The target is Pathogenesis-related leaf protein 4-like, from Pentapetalae.

Target sequence: MDILKTTFIVFVVLAMAHSSLAQNTPKDIVIVHNKARAEVGVPLPPLKWNDTLASYAHDYATTKLAECKLVHSDGPYGENLAMGYGEFSAVDAVNLWVGEKPNYEYATNSCKSGMCGHYTQVVWRNTLQVGCARLKCQNGEAWFVSCNYYPPGNYIGERPY

Starting minibinder: QEEIHVQGYTIALPIELKNNPHYQKIVALFEKLKELIKKGASEEEIEKVQDQIEEATEEALEELEGAEKDEENELLLKFLKNSQLALAMMRQ

Computed backbone of the complex, before any changes:
């Protein structure tokens, strides 16, 4: 029996399992946010996790599980919402938001087509903290993901960076 | 400085305009829009209030066209332009 092959296979399986579990952790959520922030072409402060924001996101998301609709809390924080079916992770939600980058036109500070407001919050320079929750909707197999941001971004008339 | 959070956007509310009638009307309409969205109101009801915001904003801009360029009118103009931008961002 080739012990190197066995060790490699076990390591790959554990790494894959770890990676799957890690798509929903605070660390994973912060990493994917900060990747997008690093890619805007100017220095942005990295976001840090905030448990108060995560608790706010959790408490709000809990109230939405019956209808499972993307209605903003409109509280004092910036907010991104997403919903997805099947194995929809918190990282998947962030990737949907970052995926709006091509819709954003910096020169005019506008969306060319579709939405761009989730992306602009992710890369908002003055936002320093994020906290998120991922909860399963009561009506089926959808996941509701809420992230809250402090200081809030998406000030109308201001560029994200 | 005060602000309104609507549909994931933040609208600054300059305290200096607190007593301006155009400002007051437009802010009240944004508050109404916020309440309708929270209630799960129909798209038609939401669009009606958005149309009211647009109309109130355009009326105020027309009144400012011939007005003196003082500090309050310049701040009001900026607020009105931001009202137009907010609607554009929300309606996409």
């Amino acid at each position: 029996m080739d012990i190197l092959k066995t060790t490699f296979i076990v390591f790959v399986v554990l790494a894959m399992a770890h990676s799957s579990l890690a798509q929903n952790t605070p660390k994973d959520i912060v990493i994917v946010h900060n990747k997008a922030r690093a890619e805007v072409g100017v220095p942005l402060p990295p976001l840090k996790w905030n448990d108060t924001l995560a608790s706010y996101a959790h408490d709000y998301a809990t109230t939405k599980l019956a209808e499972c609709k993307l209605v903003h809390s409109d509280g004092p924080y910036g907010e991104n919402l997403a919903m997805g079916y099947g194995e929809f992770s918190a990282v998947d939600a962030v990737n949907l938001w970052v995926g709006e980058k091509p819709n954003y036109e910096y020169a005019t500070n506008s969306c060319k087509s579709g939405m761009c407001g989730h992306y602009t919050q992710v890369v908002w320079r003055n936002t320093l903290q994020v906290g998120c929750a991922r909860l399963k909707c009561q009506n089926g197999e959808a996941w509701f993901v809420s992230c809250n941001y402090y200081p809030p971004g998406n000030y109308i008339g201001e560029r994200p960076y | 400085q005060e602000e309104i959070h609507v549909q994931g956007y933040t609208i600054a509310l300059p305290i200096e305009l607190k007593n301006n009638p155009h400002y007051q009307k437009i802010v009240a309409l944004f508050e109404k829009l916020k309440e309708l969205i929270k209630k799960g109101a129909s798209e038609e009801e939401i669009e009606k209030v958005q149309d009211q915001i647009e109309e109130a904003t355009e009326e105020a801009l027309e009144e400012l066209e011939g007005a003196e360029k003082d500090e309050e009118n310049e701040l009001l103009l900026k607020f009105l332009k931001n009202s137009q931008l907010a609607l554009a961002m929300m309606r996409q």

Every structure and outcome here comes from computation, and none from measurement.

Are Y9V and T10K worth making in the binder's second strand? Tyr9 rests against target Gly117 and Ile156. Thr10 pairs its backbone with target Asn154 and Ile156, hydrogen-bonds to the Gly153 backbone and touches Tyr155.

Prediction: Probably not; binding is expected to fall far below that of the starting design, our first reference. The candidate cannot be placed reliably on the target. Losing the aromatic ring may leave a gap, though this pair does not separate the two changes.

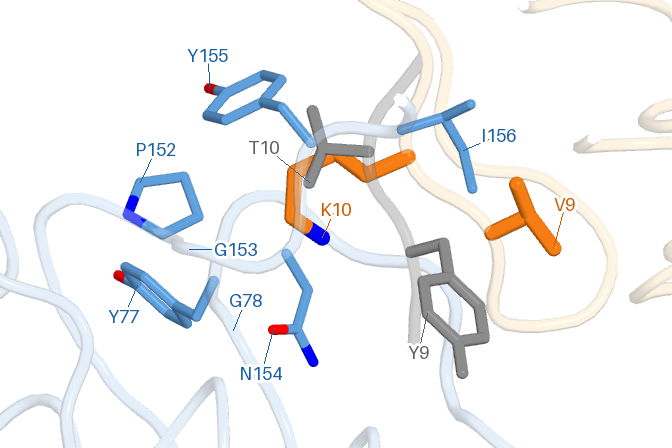
Y9V and T10K near target Asn154, Tyr155 and Ile156, with old side chains gray, new ones orange and target residues blue. Here and below, any dashes link polar atoms that lie close in one sampled model; the description keeps to bonds found in a majority of the models.

Is complex formation favoured or disfavoured by H5F, Q7K, T10N and I11M? Binder His5 lies against target Asp74, Gly75, Pro76 and Pro152, and the Gln7 backbone hydrogen-bonds to target Asp74. Binder Thr10 provides the backbone pairing, while Ile11 grazes target Ile156.

Prediction: Strongly disfavoured, with no dependable model of the complex. Both strands and their connecting loop change together, so no single culprit emerges.

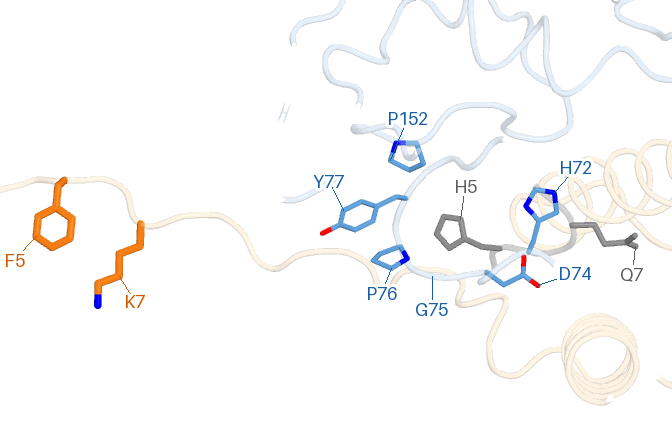
H5F and Q7K, overlaid on the reference pose, near target Asp74, Pro76 and Pro152.

Suppose we swap K34L and I37T into the binder's first helix, where Lys34 touches target Asp74 and hydrogen-bonds to its backbone, and Ile37 brushes target Val71. Is that an upgrade?

Prediction: No, more of a wash for modelled binding, so the reference stays. Leu34 still touches target Asp74, and Thr37 now hydrogen-bonds to it, perhaps making up for the lysine's lost bond.

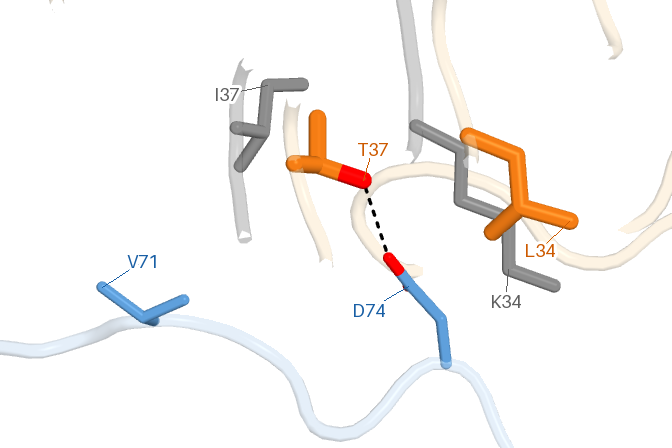
K34L and I37T beside target Val71 and Asp74.

Is a candidate with K34E and K38M better, worse or the same? Binder Lys34 again starts out bonded to target Asp74, while Lys38 has no consistent partner.

Prediction: Worse in computed binding. No trustworthy pose emerges, but glutamate would put a negative charge near the target's aspartate, making repulsion a reasonable guess.

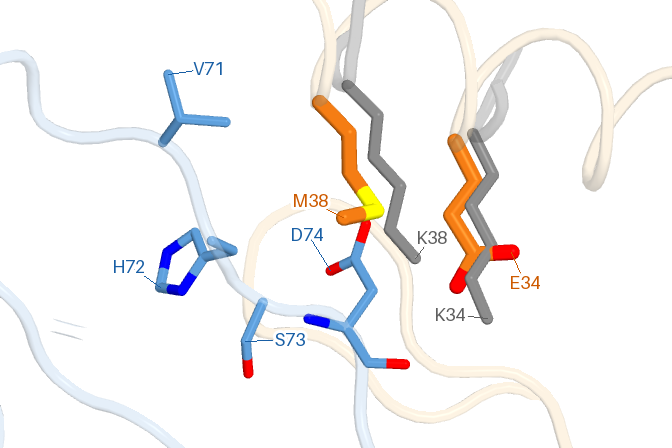
K34E and K38M near target Val71 through Asp74.

How would E3R, G8A, I11R and I37R alter the binder's engagement? Glu3 touches and hydrogen-bonds to target Tyr155, and the Gly8 backbone bonds to target Asn154. Ile11 and Ile37 only skim target Ile156 and Val71, respectively.

Prediction: They greatly weaken modelled engagement and leave the binder's placement uncertain. Alanine may strain a turn suited to glycine, or the bulky, charged arginines may fit poorly.

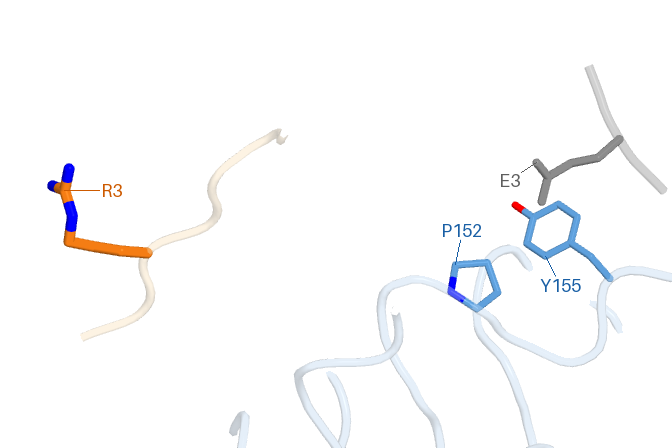
E3R, overlaid on the reference pose, near target Pro152 and Tyr155.

Consider M89F in the binder's third helix, where Met89 sits against target Cys111 and Ile156. Is it worth it?

Prediction: Probably, yes. A gain in binding is expected, and this becomes the reference. Phe89 keeps both contacts and adds target Ser110 and Cys116, while binder Gln92 now reaches target Gly114. A broad, rigid ring seems to cover these loops more fully than a flexible methionine.

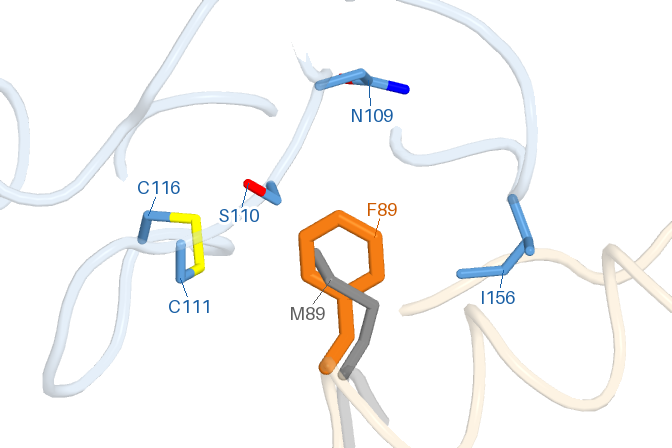
M89F among target Ser110, Cys111, Cys116 and Ile156.

Do E3M, Y9W, N82D and Q92V favour or disfavour the complex? Binder Glu3 bonds to target Tyr155, and Tyr9 meets target Gly117, Asn154 and Ile156. Asn82 touches target Ile156, and Gln92 touches target Cys111 and Gly114.

Prediction: They favour it in the model, and all four carry forward. Trp9 retains the tyrosine's partners and extends to target Cys111 and Cys116. Asp82 and Val92 keep the earlier contacts, Met3 gives up its position's hydrogen bond, and binder His5 gains one to the target's Gly75 backbone. Tryptophan's larger surface is a plausible contributor, but the gain belongs to the group.

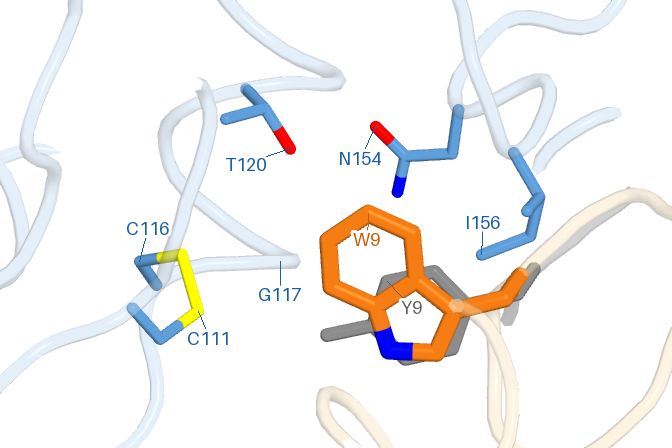
Y9W among target Cys111, Cys116, Gly117, Asn154 and Ile156.

Would swapping in M3F and I11E be an upgrade? Binder Met3 makes only glancing contact with target Pro76, Pro152 and Tyr155, as Ile11 does with target Ile156.

Prediction: No, a large downgrade in expected binding, with no reliable complex to inspect. Glutamate may be costly beside the target's nonpolar Ile156, or phenylalanine may crowd the first strand.

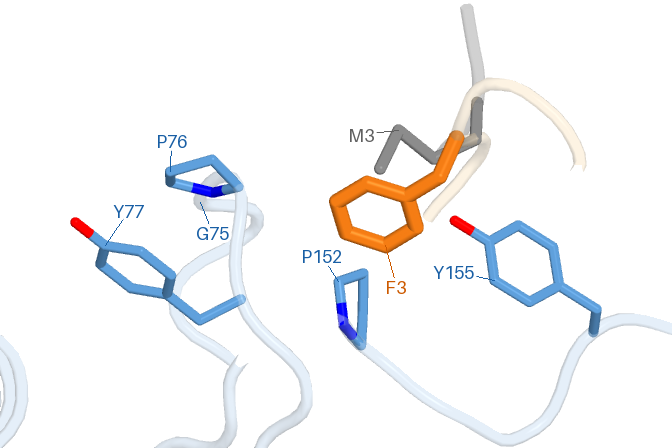
M3F near target Pro76, Pro152 and Tyr155.

Does the W9Y, T10V candidate fare better than the reference, worse or the same? Binder Trp9 spans target Cys111, Cys116, Gly117, Asn154 and Ile156, and Thr10 supplements its backbone pairing with a bond to target Gly153.

Prediction: Worse for modelled binding. Tyr9 misses both cysteines, and Val10, lacking a hydroxyl, keeps the pairing but loses the Gly153 bond. These losses apparently outweigh contacts gained by binder His5, Gln7 and Ile11.

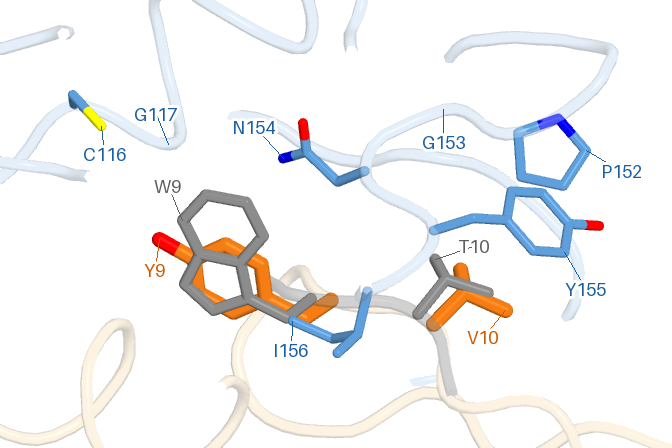
W9Y and T10V near target Cys116, Gly153, Asn154 and Ile156.

What would M3P, A12G, K34R and V92P do to engagement? Binder Met3 and Ala12 both brush target Tyr155, Lys34 touches target Asp74, and Val92 rests on target Cys111 and Gly114.

Prediction: Computed engagement weakens sharply. Pro3 lies against target Tyr155, Gly12 still grazes it, and Arg34 keeps target Asp74. However, Pro92 has no lasting contact, and binder Trp9 loses target Cys111. Proline and glycine generally suit strands poorly, which may add to the cost.

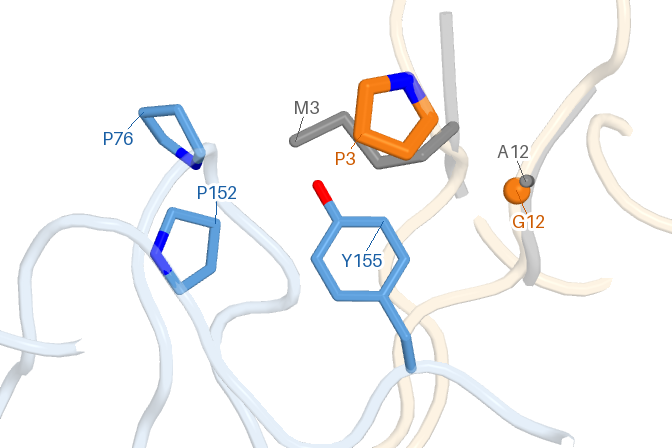
M3P and A12G near target Pro76, Pro152 and Tyr155.

Are L85H and F89G worth trying? Binder Leu85 and Phe89 both lean on target Ile156, and the phenylalanine also covers target Ser110, Cys111 and Cys116.

Prediction: Probably not; a steep fall in binding is expected, and the pose is unresolved. Glycine removes the ring and may loosen the helix, while histidine brings polarity to a nonpolar contact.

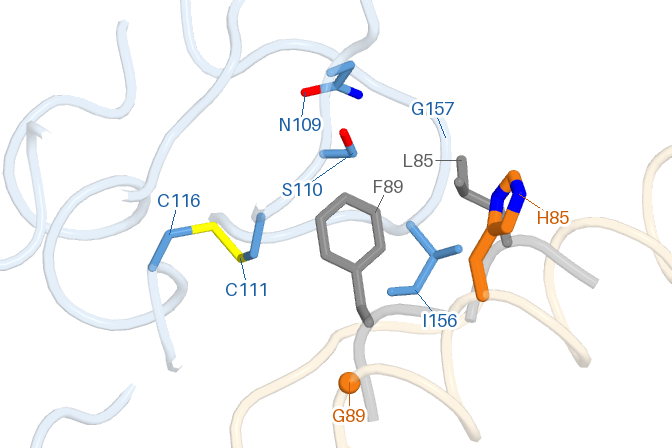
L85H and F89G near target Cys111, Cys116 and Ile156.

Is the complex favoured or disfavoured by T10S and F89Y? Binder Thr10 runs along target Gly153 through Ile156, while Phe89 bridges target Ser110, Cys111, Cys116 and Ile156.

Prediction: Heavily disfavoured in the calculation. Ser10 preserves the threonine's contacts. Tyr89 keeps target Ile156 and bonds to the Asn109 backbone, but leaves Ser110 and both cysteines. Its hydroxyl may draw the ring out of place, although a cost from serine cannot be excluded.

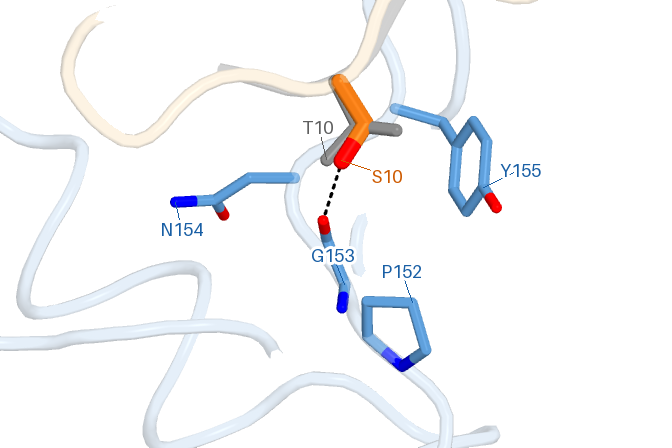
T10S beside target Pro152 through Tyr155.

Suppose W9V goes in alone, replacing the binder ring that lies across target Cys111, Cys116, Gly117, Asn154 and Ile156. Would that be an upgrade?

Prediction: No, a major downgrade in predicted binding. Val9 reaches only target Ile156, and the binder shifts, bringing its Phe89 onto target Gly117, Thr120 and Asn154. Binder His5, Gly8 and Thr10 lose their bonds to target Gly75, Asn154 and Gly153, respectively. The large ring therefore seems to hold the surrounding interface in position.

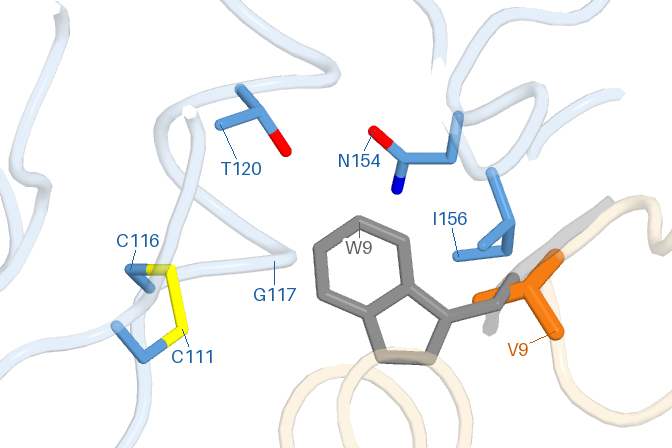
W9V among target Cys111, Cys116, Gly117, Thr120 and Ile156.

With Q7D and E74K, is the binder better, worse or the same? Its Gln7 just reaches target His72, and its Glu74, in the third helix, has no regular contact with the target.

Prediction: Better in computed binding, making this the new reference. Asp7 still only grazes target His72, and binder Lys74 finds no stable partner. Binder Met3 settles onto target Pro76 and Phe89 adds target Asn109, while Leu85 leaves target Ile156. The changed residues' own contacts do not explain the gain.

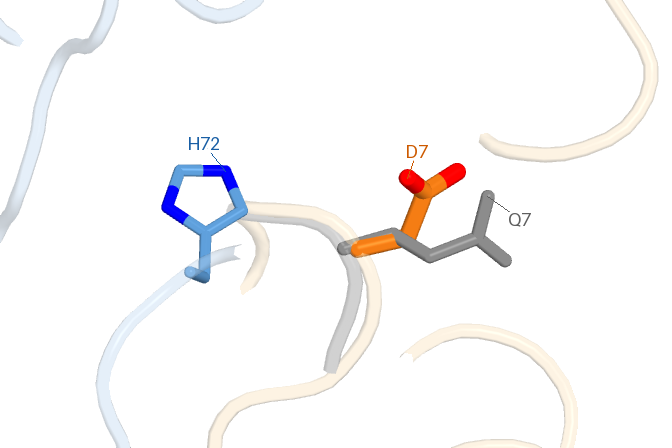
Q7D beside target His72.

How does engagement respond to D7L and V92R? Binder Asp7 lightly touches target His72, and Val92 sits against target Cys111 and Gly114.

Prediction: It is expected to weaken greatly. Leu7 remains peripheral, while Arg92 loses target Cys111 and scarcely meets Gly114. Binder Leu85 regains target Ile156, but Lys38 and Phe89 lose target Val71 and Asn109, respectively. A long, charged side chain may suit this small patch less than neutral valine or glutamine, though D7L could share the blame.

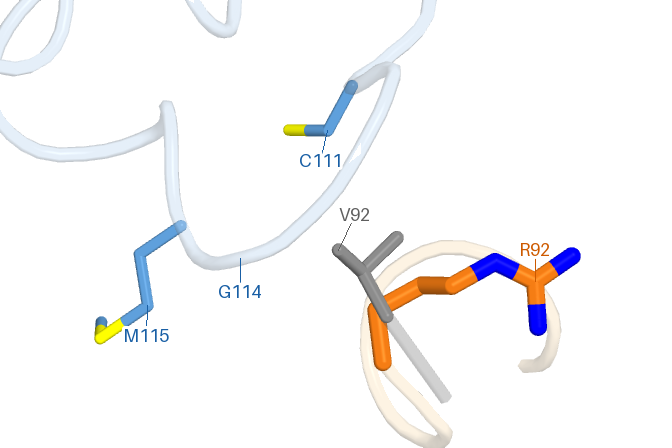
V92R near target Cys111, Gly114 and Met115.

Is it worth combining H5F, D7S, T10V and A86Y? In this reference, binder His5 and Thr10 bond to the target backbone at Tyr77 and Gly153, respectively. Asp7 skims target His72, and Ala86 touches target Ile156.

Prediction: Probably not; modelled binding drops a long way. Phe5 spreads over target Asp74 through Tyr77 and Pro152, the Ser7 backbone bonds to target Asp74, and Tyr86 keeps target Ile156. Yet the Tyr77 and Gly153 bonds vanish, and binder Trp9 loses both target cysteines. The added bulk may displace that ring.

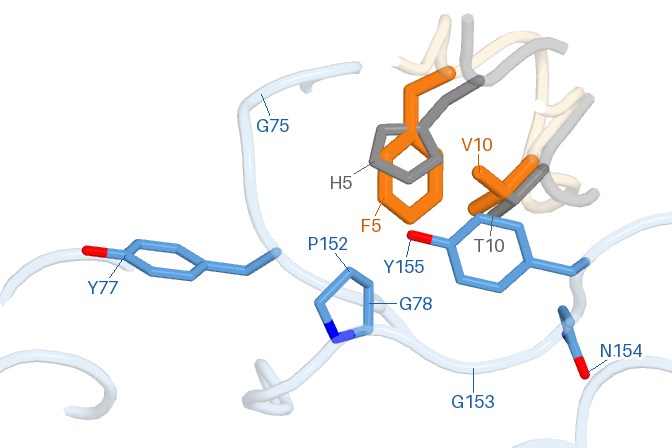
H5F and T10V near target Tyr77, Pro152, Gly153 and Tyr155.

Does T10K alone favour or disfavour the complex? Binder Thr10 bonds to target Gly153, pairs with Asn154 and Ile156, and touches Tyr155.

Prediction: Neither; computed binding is about the same, and the reference stands. Lys10 keeps those interactions and adds target Pro152, while contacts elsewhere come and go. Lysine can also donate a hydrogen bond, which may explain the tolerance. This points to Y9V as the likelier problem in the first candidate.

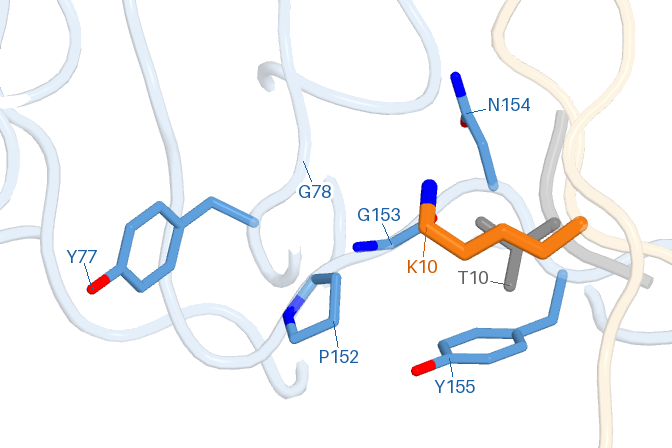
T10K beside target Pro152, Gly153, Asn154 and Tyr155.

The best design is the candidate that adds Q7D and E74K to the retained M89F, E3M, Y9W, N82D and Q92V. It is confidently modelled and predicted to bind far better than the start.

Final sequence: QEMIHVDGWTIALPIELKNNPHYQKIVALFEKLKELIKKGASEEEIEKVQDQIEEATEEALEELEGAEKDEENKLLLKFLKDSQLALAFMRV

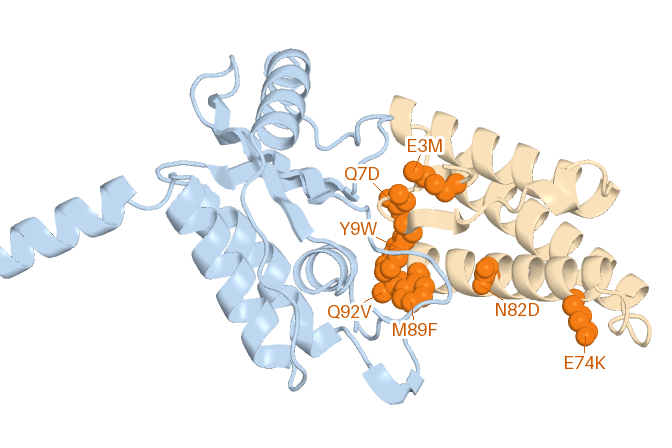
The final complex, with the target pale blue, the binder pale orange and side chains that differ from the start as orange spheres.

What, then, does this target want? The predictions favour large aromatic side chains, binder Trp9 and Phe89, over target Cys111, Cys116 and Ile156, and single changes support both. They also favour backbone pairing from binder position 10 to target Asn154 and Ile156, with a donor such as threonine or lysine for the Gly153 backbone.

The supporting positions are less certain because they change only in groups. The preferred binder keeps His5 bonded to target Tyr77, Gly8 in the turn, Lys34 in a salt bridge with target Asp74, small Ala86 against target Ile156, and neutral Val92 by target Cys111. The predictions argue against shrinking binder position 9 or 89 and, more tentatively, against tyrosine at 89, charge at 11, an acid at 34, arginine or proline at 92, and new prolines or glycines in the strands.